Interviewer: What surface does this binder cover?

Designer: A largely helical face of a PhoU family protein, part of the phosphate signaling complex of Mycobacteroides abscessus. The binder is a 64-residue miniprotein with two helices. Every structure and binding effect here is a model prediction, not an experimental finding.

Interviewer: The target sequence is MLALQAPVASELRAVVATIHIVGNIDRMAGLAANVGRMALRESPRVTLPGDVRDLVVEMSLAAGHSAQNARCAIERGDPLFARQMEQEDGRMNILHRELFEVVMQPRWPHGCAAAADLVLIGRFYERFADHAVDIARQVYFQATGDHMAPLPQSH

The starting binder is MKDKKLLKKADELLDKIVKKKEKIIKKASKLDYKEFYKLISEYFDVAVEHLKLVQKIQAEKKKK

In silico complex, binder last:
Amino acid sequence: MLALQAPVASELRAVVATIHIVGNIDRMAGLAANVGRMALRESPRVTLPGDVRDLVVEMSLAAGHSAQNARCAIERGDPLFARQMEQEDGRMNILHRELFEVVMQPRWPHGCAAAADLVLIGRFYERFADHAVDIARQVYFQATGDHMAPLPQSH
Amino acid sequence: MKDKKLLKKADELLDKIVKKKEKIIKKASKLDYKEFYKLISEYFDVAVEHLKLVQKIQAEKKKK
């Protein structure tokens, strides 16, 4: 029986990154299912308010860009691209905050069911993008041996 | 009508997402990193297509 050599540092980083990436992929699949289910419920019996619908569409586009960027980060294996992707994810966070502020306004006129649906949809899109960014962090970690600093908190 | 066709396609894309996720998890246990990353790239292609379809459904409701 041949004994296998112990992993080198880069191979160990690949194992750690793989574990994290698998978790993100599993979560993103569930979030995609939740978003798809909400689209079914939104069809003809439940409608989003028009101005709020624009925010939801923009969040959907931002989530798609995050998935495309995560794919590019993996294909390139480039830590500088992964860093830039995290910096660019700020649009999703802005959109999510804007949606939440609209829904939580004191005189929200569309009822509790619509508010609850929008909170869920907003969270699903934001979490989907966040997992895509986390995959990019794993690419950074695999390439450099360091963890990417989180984006600064917005206050 | 038109929403029904789009919703069926969204379900088919979601099924593909789930199947590719399961294959990715299986390949992770074998530490075949080249194939693992190739499968993740394919997963994201399907995920992007699914999100574009959901966006189209949501945008069409806006116009009504």

Each mutant is compared with the parent, the best design so far. Would Ile25→Leu tighten or loosen the grip on the target?

Designer: Loosen it, the prediction says. Both side chains reach target Val22 from the first helix, but distant contacts drop away, including binder His50 with target Ala32. The change in branching may shift how the binder sits. Ile25 stays.

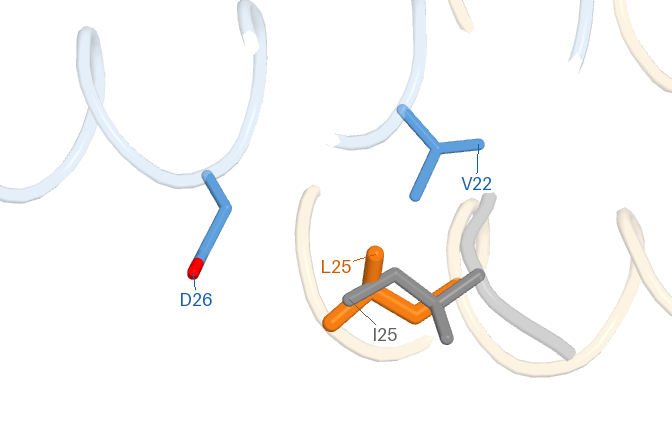
Binder Ile25→Leu beside target Val22 and Asp26, with the old side chain gray, the new one orange and target residues blue. Here and below, any dashes link polar atoms that lie close in one sampled model; the text counts only contacts that most of the models share.

Interviewer: Rate Val54→Lys: helps, hurts, or neutral?

Designer: It is predicted to hurt badly. Valine, on the second helix, only grazes target Val35, Ala39 and Tyr125, and with lysine no reliable binding arrangement emerges. A long, charged side chain probably suits this mostly nonpolar spot poorly. Val54 stays.

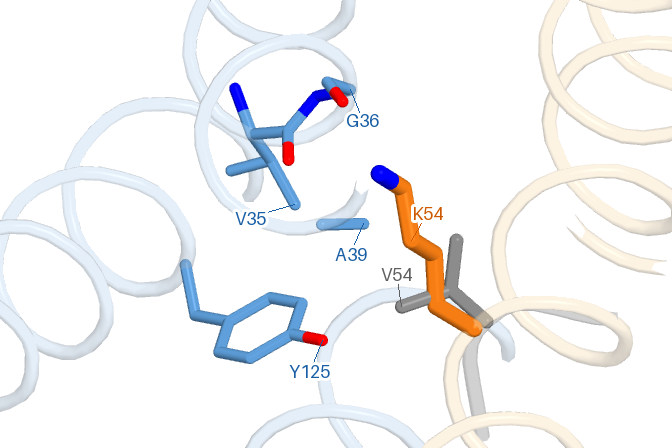
Val54→Lys near target Val35, Gly36, Ala39 and Tyr125.

Interviewer: If we make Phe44→Tyr, do we lose affinity?

Designer: Yes, predicted affinity falls. Phenylalanine nestles among target Ile25, Met28, Ala67, Ala70, Arg71 and Ile135. Tyrosine loses Ile135, and binder Tyr37 loses its hydrogen bond to target Gln142. I infer that this greasy pocket accommodates a hydroxyl poorly, so Phe44 remains.

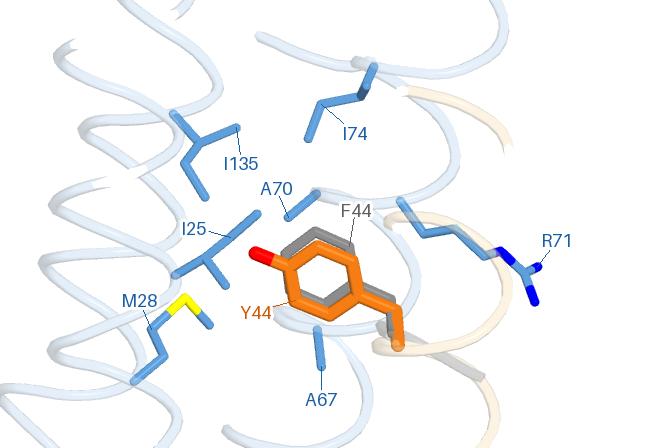
Phe44→Tyr among target Ile25, Met28, Ala67, Ala70, Arg71, Ile74 and Ile135.

Interviewer: Would Tyr43→Leu be a step backward for this binder?

Designer: Yes, predicted binding worsens sharply. Tyrosine, midway along the second helix, lies against target Ile25 and Ala29 and hydrogen-bonds to the backbone there. Leucine offers neither ring nor hydroxyl, and the mutant cannot be placed with confidence. It is dropped.

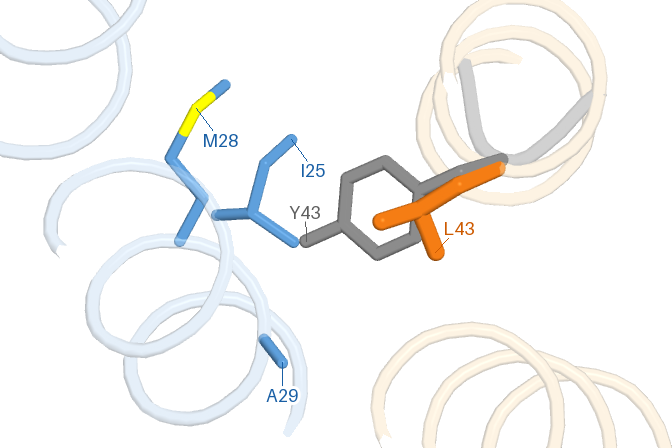
Tyr43→Leu, overlaid on the parent's pose, beside target Ile25, Met28 and Ala29.

Interviewer: Would Tyr43→Phe tighten or loosen the grip?

Designer: Tighten it, in the model. The backbone hydrogen bonding goes, but the ring keeps target Ile25 and Ala29 and adds Met28, while binder Ile40 gains contact with target Ile25. Taken with the leucine result, this suggests that the ring matters and the hydroxyl is dispensable. This mutant becomes the parent.

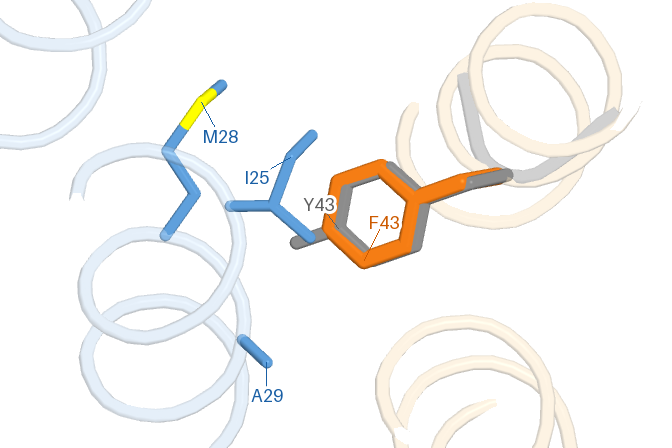
Tyr43→Phe beside target Ile25, Met28 and Ala29.

Interviewer: How does Leu7→Tyr rate?

Designer: Neutral, as predicted. Early in the first helix, either residue leans on target Leu40, so the larger ring finds no additional partner. Leu7 stays.

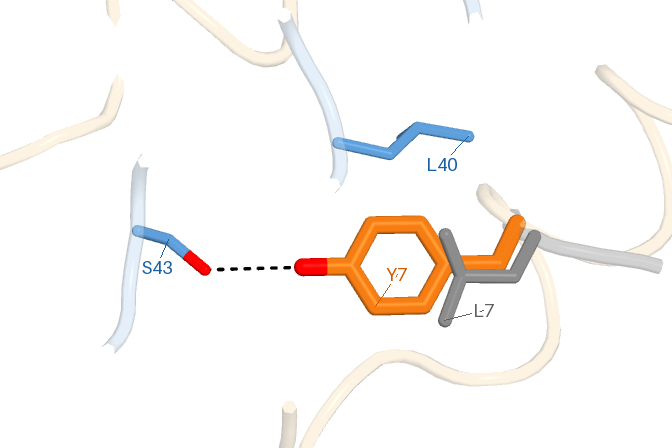
Leu7→Tyr near target Leu40 and Ser43.

Interviewer: Does Lys63→Gln cost us affinity?

Designer: No, predicted affinity holds. Neither residue has a lasting target contact from this spot at the binder's tail. Elsewhere, binder Val54 gains contact with target Val35, and binder Gln58 loses its hydrogen bond to target Tyr125. The parent is unchanged.

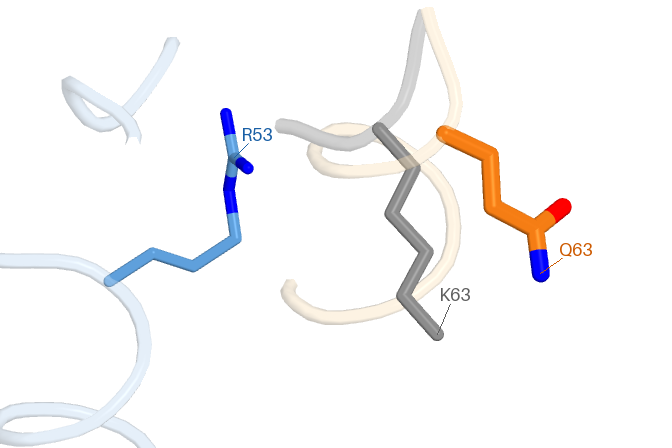
Lys63→Gln near target Arg53.

Interviewer: Would Tyr33→Gln be a step backward?

Designer: No, a predicted step forward. Tyrosine, near the start of the second helix, rests on target Ala14. Glutamine instead hydrogen-bonds to target Gln142, and binder Ile25 picks up target Asp26. Pairing two amides may be worth more here than laying a ring on a small alanine. Gln33 joins Phe43 in the parent.

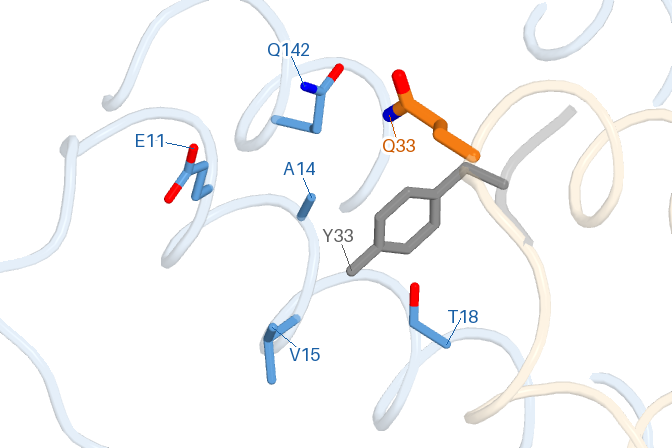
Tyr33→Gln near target Glu11, Ala14, Val15, Thr18 and Gln142.

Interviewer: What does Phe43→Ser do to the grip?

Designer: It is expected to loosen it greatly. The ring covered target Ile25, Met28 and Ala29, whereas serine leaves the model with no dependable pose. Small and polar, it presumably cannot fill that space, which again points to a need for an aromatic ring. Phe43 stays.

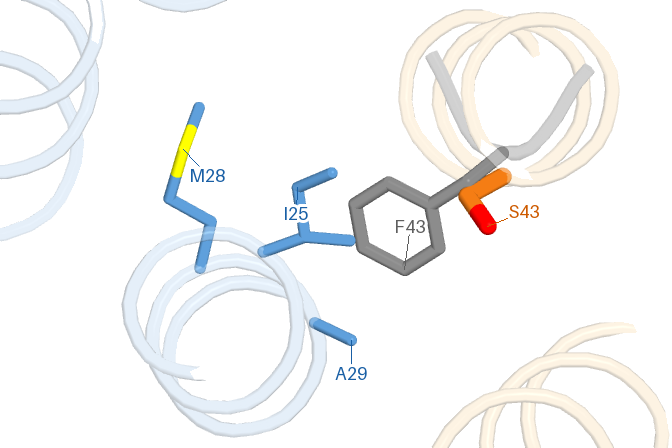
Phe43→Ser beside target Ile25, Met28 and Ala29.

Interviewer: Rate Ser41→Met: helps, hurts, or neutral?

Designer: Helps, by prediction. Serine, on the second helix, touches and hydrogen-bonds to target Glu75. Methionine gives up that bond but stretches across target Arg71, Ile74 and Glu75. Even charged residues have nonpolar stems, and covering them probably outweighs the lost bond. Binder His50 and Lys61 also gain hydrogen bonds to the target backbone, though binder Phe44 loses touch with target Ile74. Met41 is carried forward.

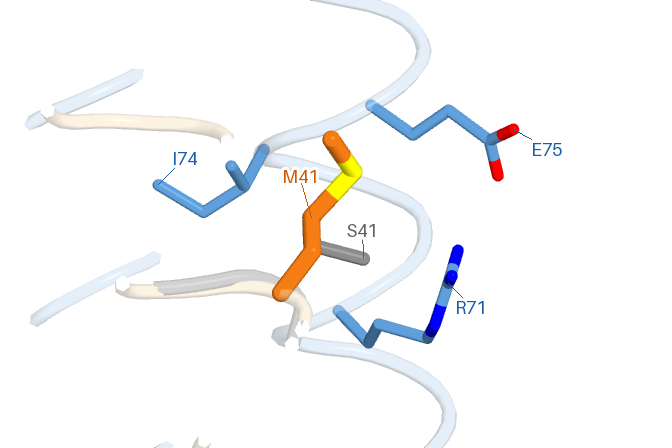
Ser41→Met beside target Arg71, Ile74 and Glu75.

Interviewer: If we make Val48→Tyr, do we lose affinity?

Designer: No, computed affinity is kept. Valine, further along the same helix, meets target Ala67 and Gln68, while tyrosine meets Gly64 and Gln68. There seems to be room for a ring, but it merely trades partners. Val48 stays.

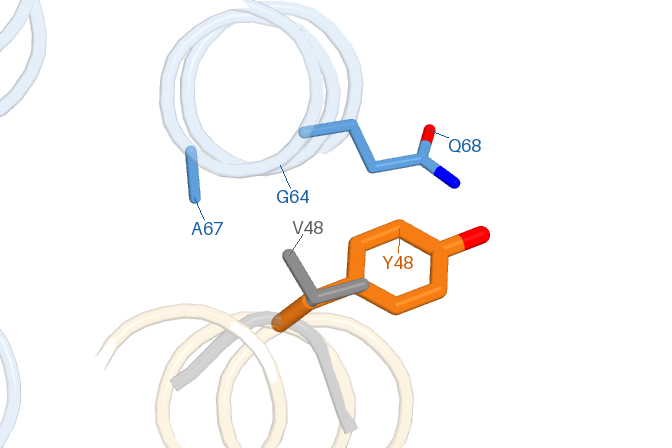
Val48→Tyr beside target Gly64, Ala67 and Gln68.

Interviewer: Would Gln58→Glu set the binder back?

Designer: No, the prediction is more like standing still. Toward the end of the second helix, glutamine hydrogen-bonds to target Tyr125, whereas glutamate touches target Ala39. Binder Ala10 also gains contact with target Leu40. Either the bond contributes little or the new contacts offset its loss. Gln58 remains.

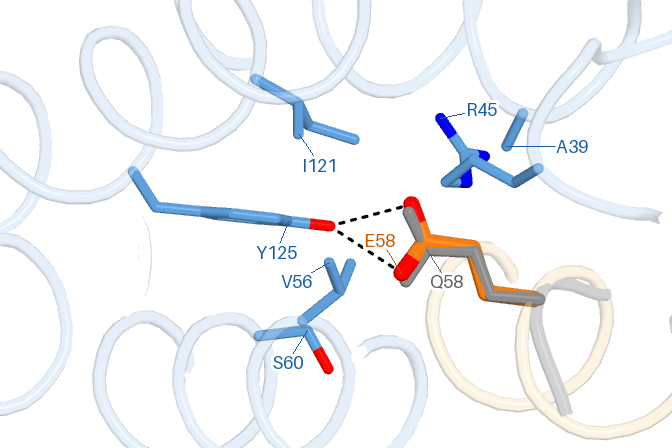
Gln58→Glu near target Ala39, Arg45, Val56, Ser60, Ile121 and Tyr125.

Interviewer: Would Gln55→Arg tighten or loosen the grip?

Designer: Neither, going by the prediction. Both side chains lie along target Val57, Ser60 and Leu61. Their carbon stems probably do the work, and arginine's charge finds no salt bridge. Gln55 stays.

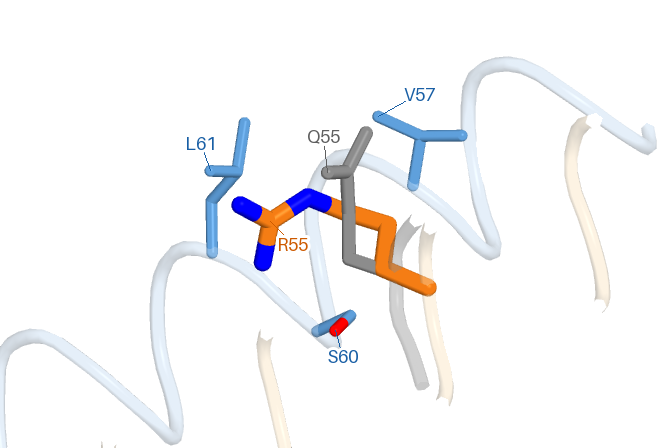
Gln55→Arg beside target Val57, Ser60 and Leu61.

Interviewer: How would you rate Val54→Ile?

Designer: Neutral in the model. Like valine, isoleucine just brushes target Val35, Gly36, Ala39 and Tyr125, although binder His50 and Lys61 lose hydrogen bonds to the target backbone. The site apparently accepts a little more nonpolar bulk, unlike lysine's length and charge. Val54 stays.

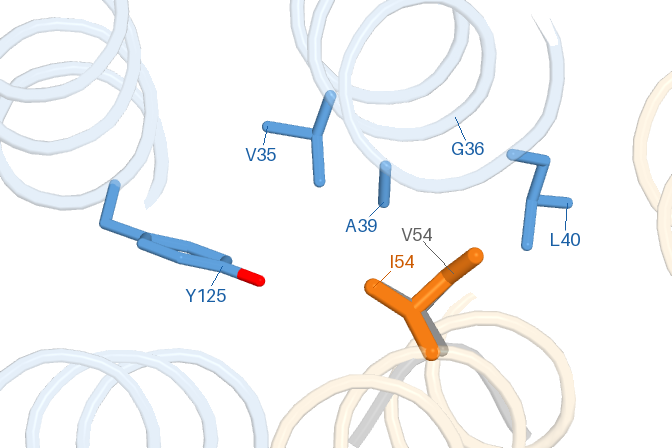
Val54→Ile near target Val35, Gly36, Ala39, Leu40 and Tyr125.

Interviewer: Do we lose affinity with Val48→Thr?

Designer: No, predicted affinity is about the same. Threonine, similar in shape but more polar, keeps target Gln68 and lets go of Ala67. Together with the tyrosine mutant, this suggests a tolerant position. The parent keeps valine.

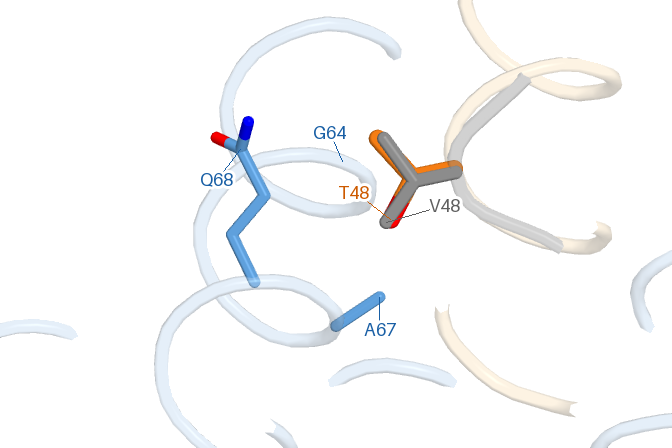
Val48→Thr beside target Gly64, Ala67 and Gln68.

Interviewer: Would Ala47→Ile be a step backward?

Designer: No, predicted binding stays about level. From the middle of the second helix, alanine scarcely reaches target Phe128, while isoleucine presses against it. However, binder Met41 loses target Ile74 and binder Phe43 loses target Met28, so the gains and losses may cancel. Ala47 stays.

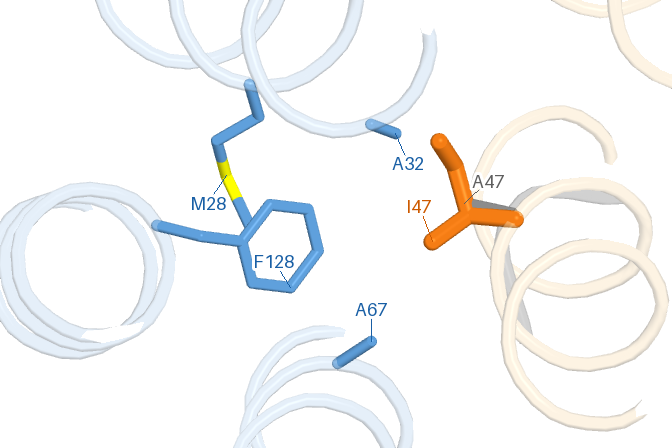
Ala47→Ile near target Met28, Ala32, Ala67 and Phe128.

Interviewer: Which design comes out best overall?

Designer: The one with the substitutions Tyr43→Phe, Tyr33→Gln and Ser41→Met. It is predicted to bind far better than the starting design, with a confidently modelled interface.

Its sequence is MKDKKLLKKADELLDKIVKKKEKIIKKASKLDQKEFYKLIMEFFDVAVEHLKLVQKIQAEKKKK

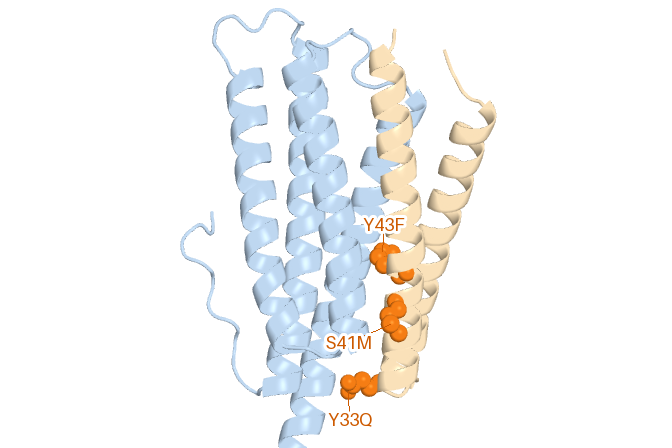
The whole final complex, with the target pale blue, the binder pale orange and the side chains that differ from the start as orange spheres.

Interviewer: So what does this target want from a binder?

Designer: The predictions favor a nonpolar core on the binder's second helix, with phenylalanines at 43 and 44 around target Ile25 and Met28. Beside them, they favor a long nonpolar side chain at 41, spanning target Arg71, Ile74 and Glu75, and glutamine at 33 to pair with target Gln142. Isoleucine is preferred over leucine at binder position 25, and valine or isoleucine suits 54.

Binder Phe36, Ile40 and Leu51 extend the modelled core, and salt bridges join binder Lys21 to target Asp26 and binder Asp45 to target Arg71, though no substitution tests these. Binder positions 7, 47, 48, 55, 58 and 63 tolerate the changes tried without a clear gain. Above all, the predictions argue against losing the ring at 43 or putting lysine at 54, and less strongly against adding a hydroxyl to either central phenylalanine.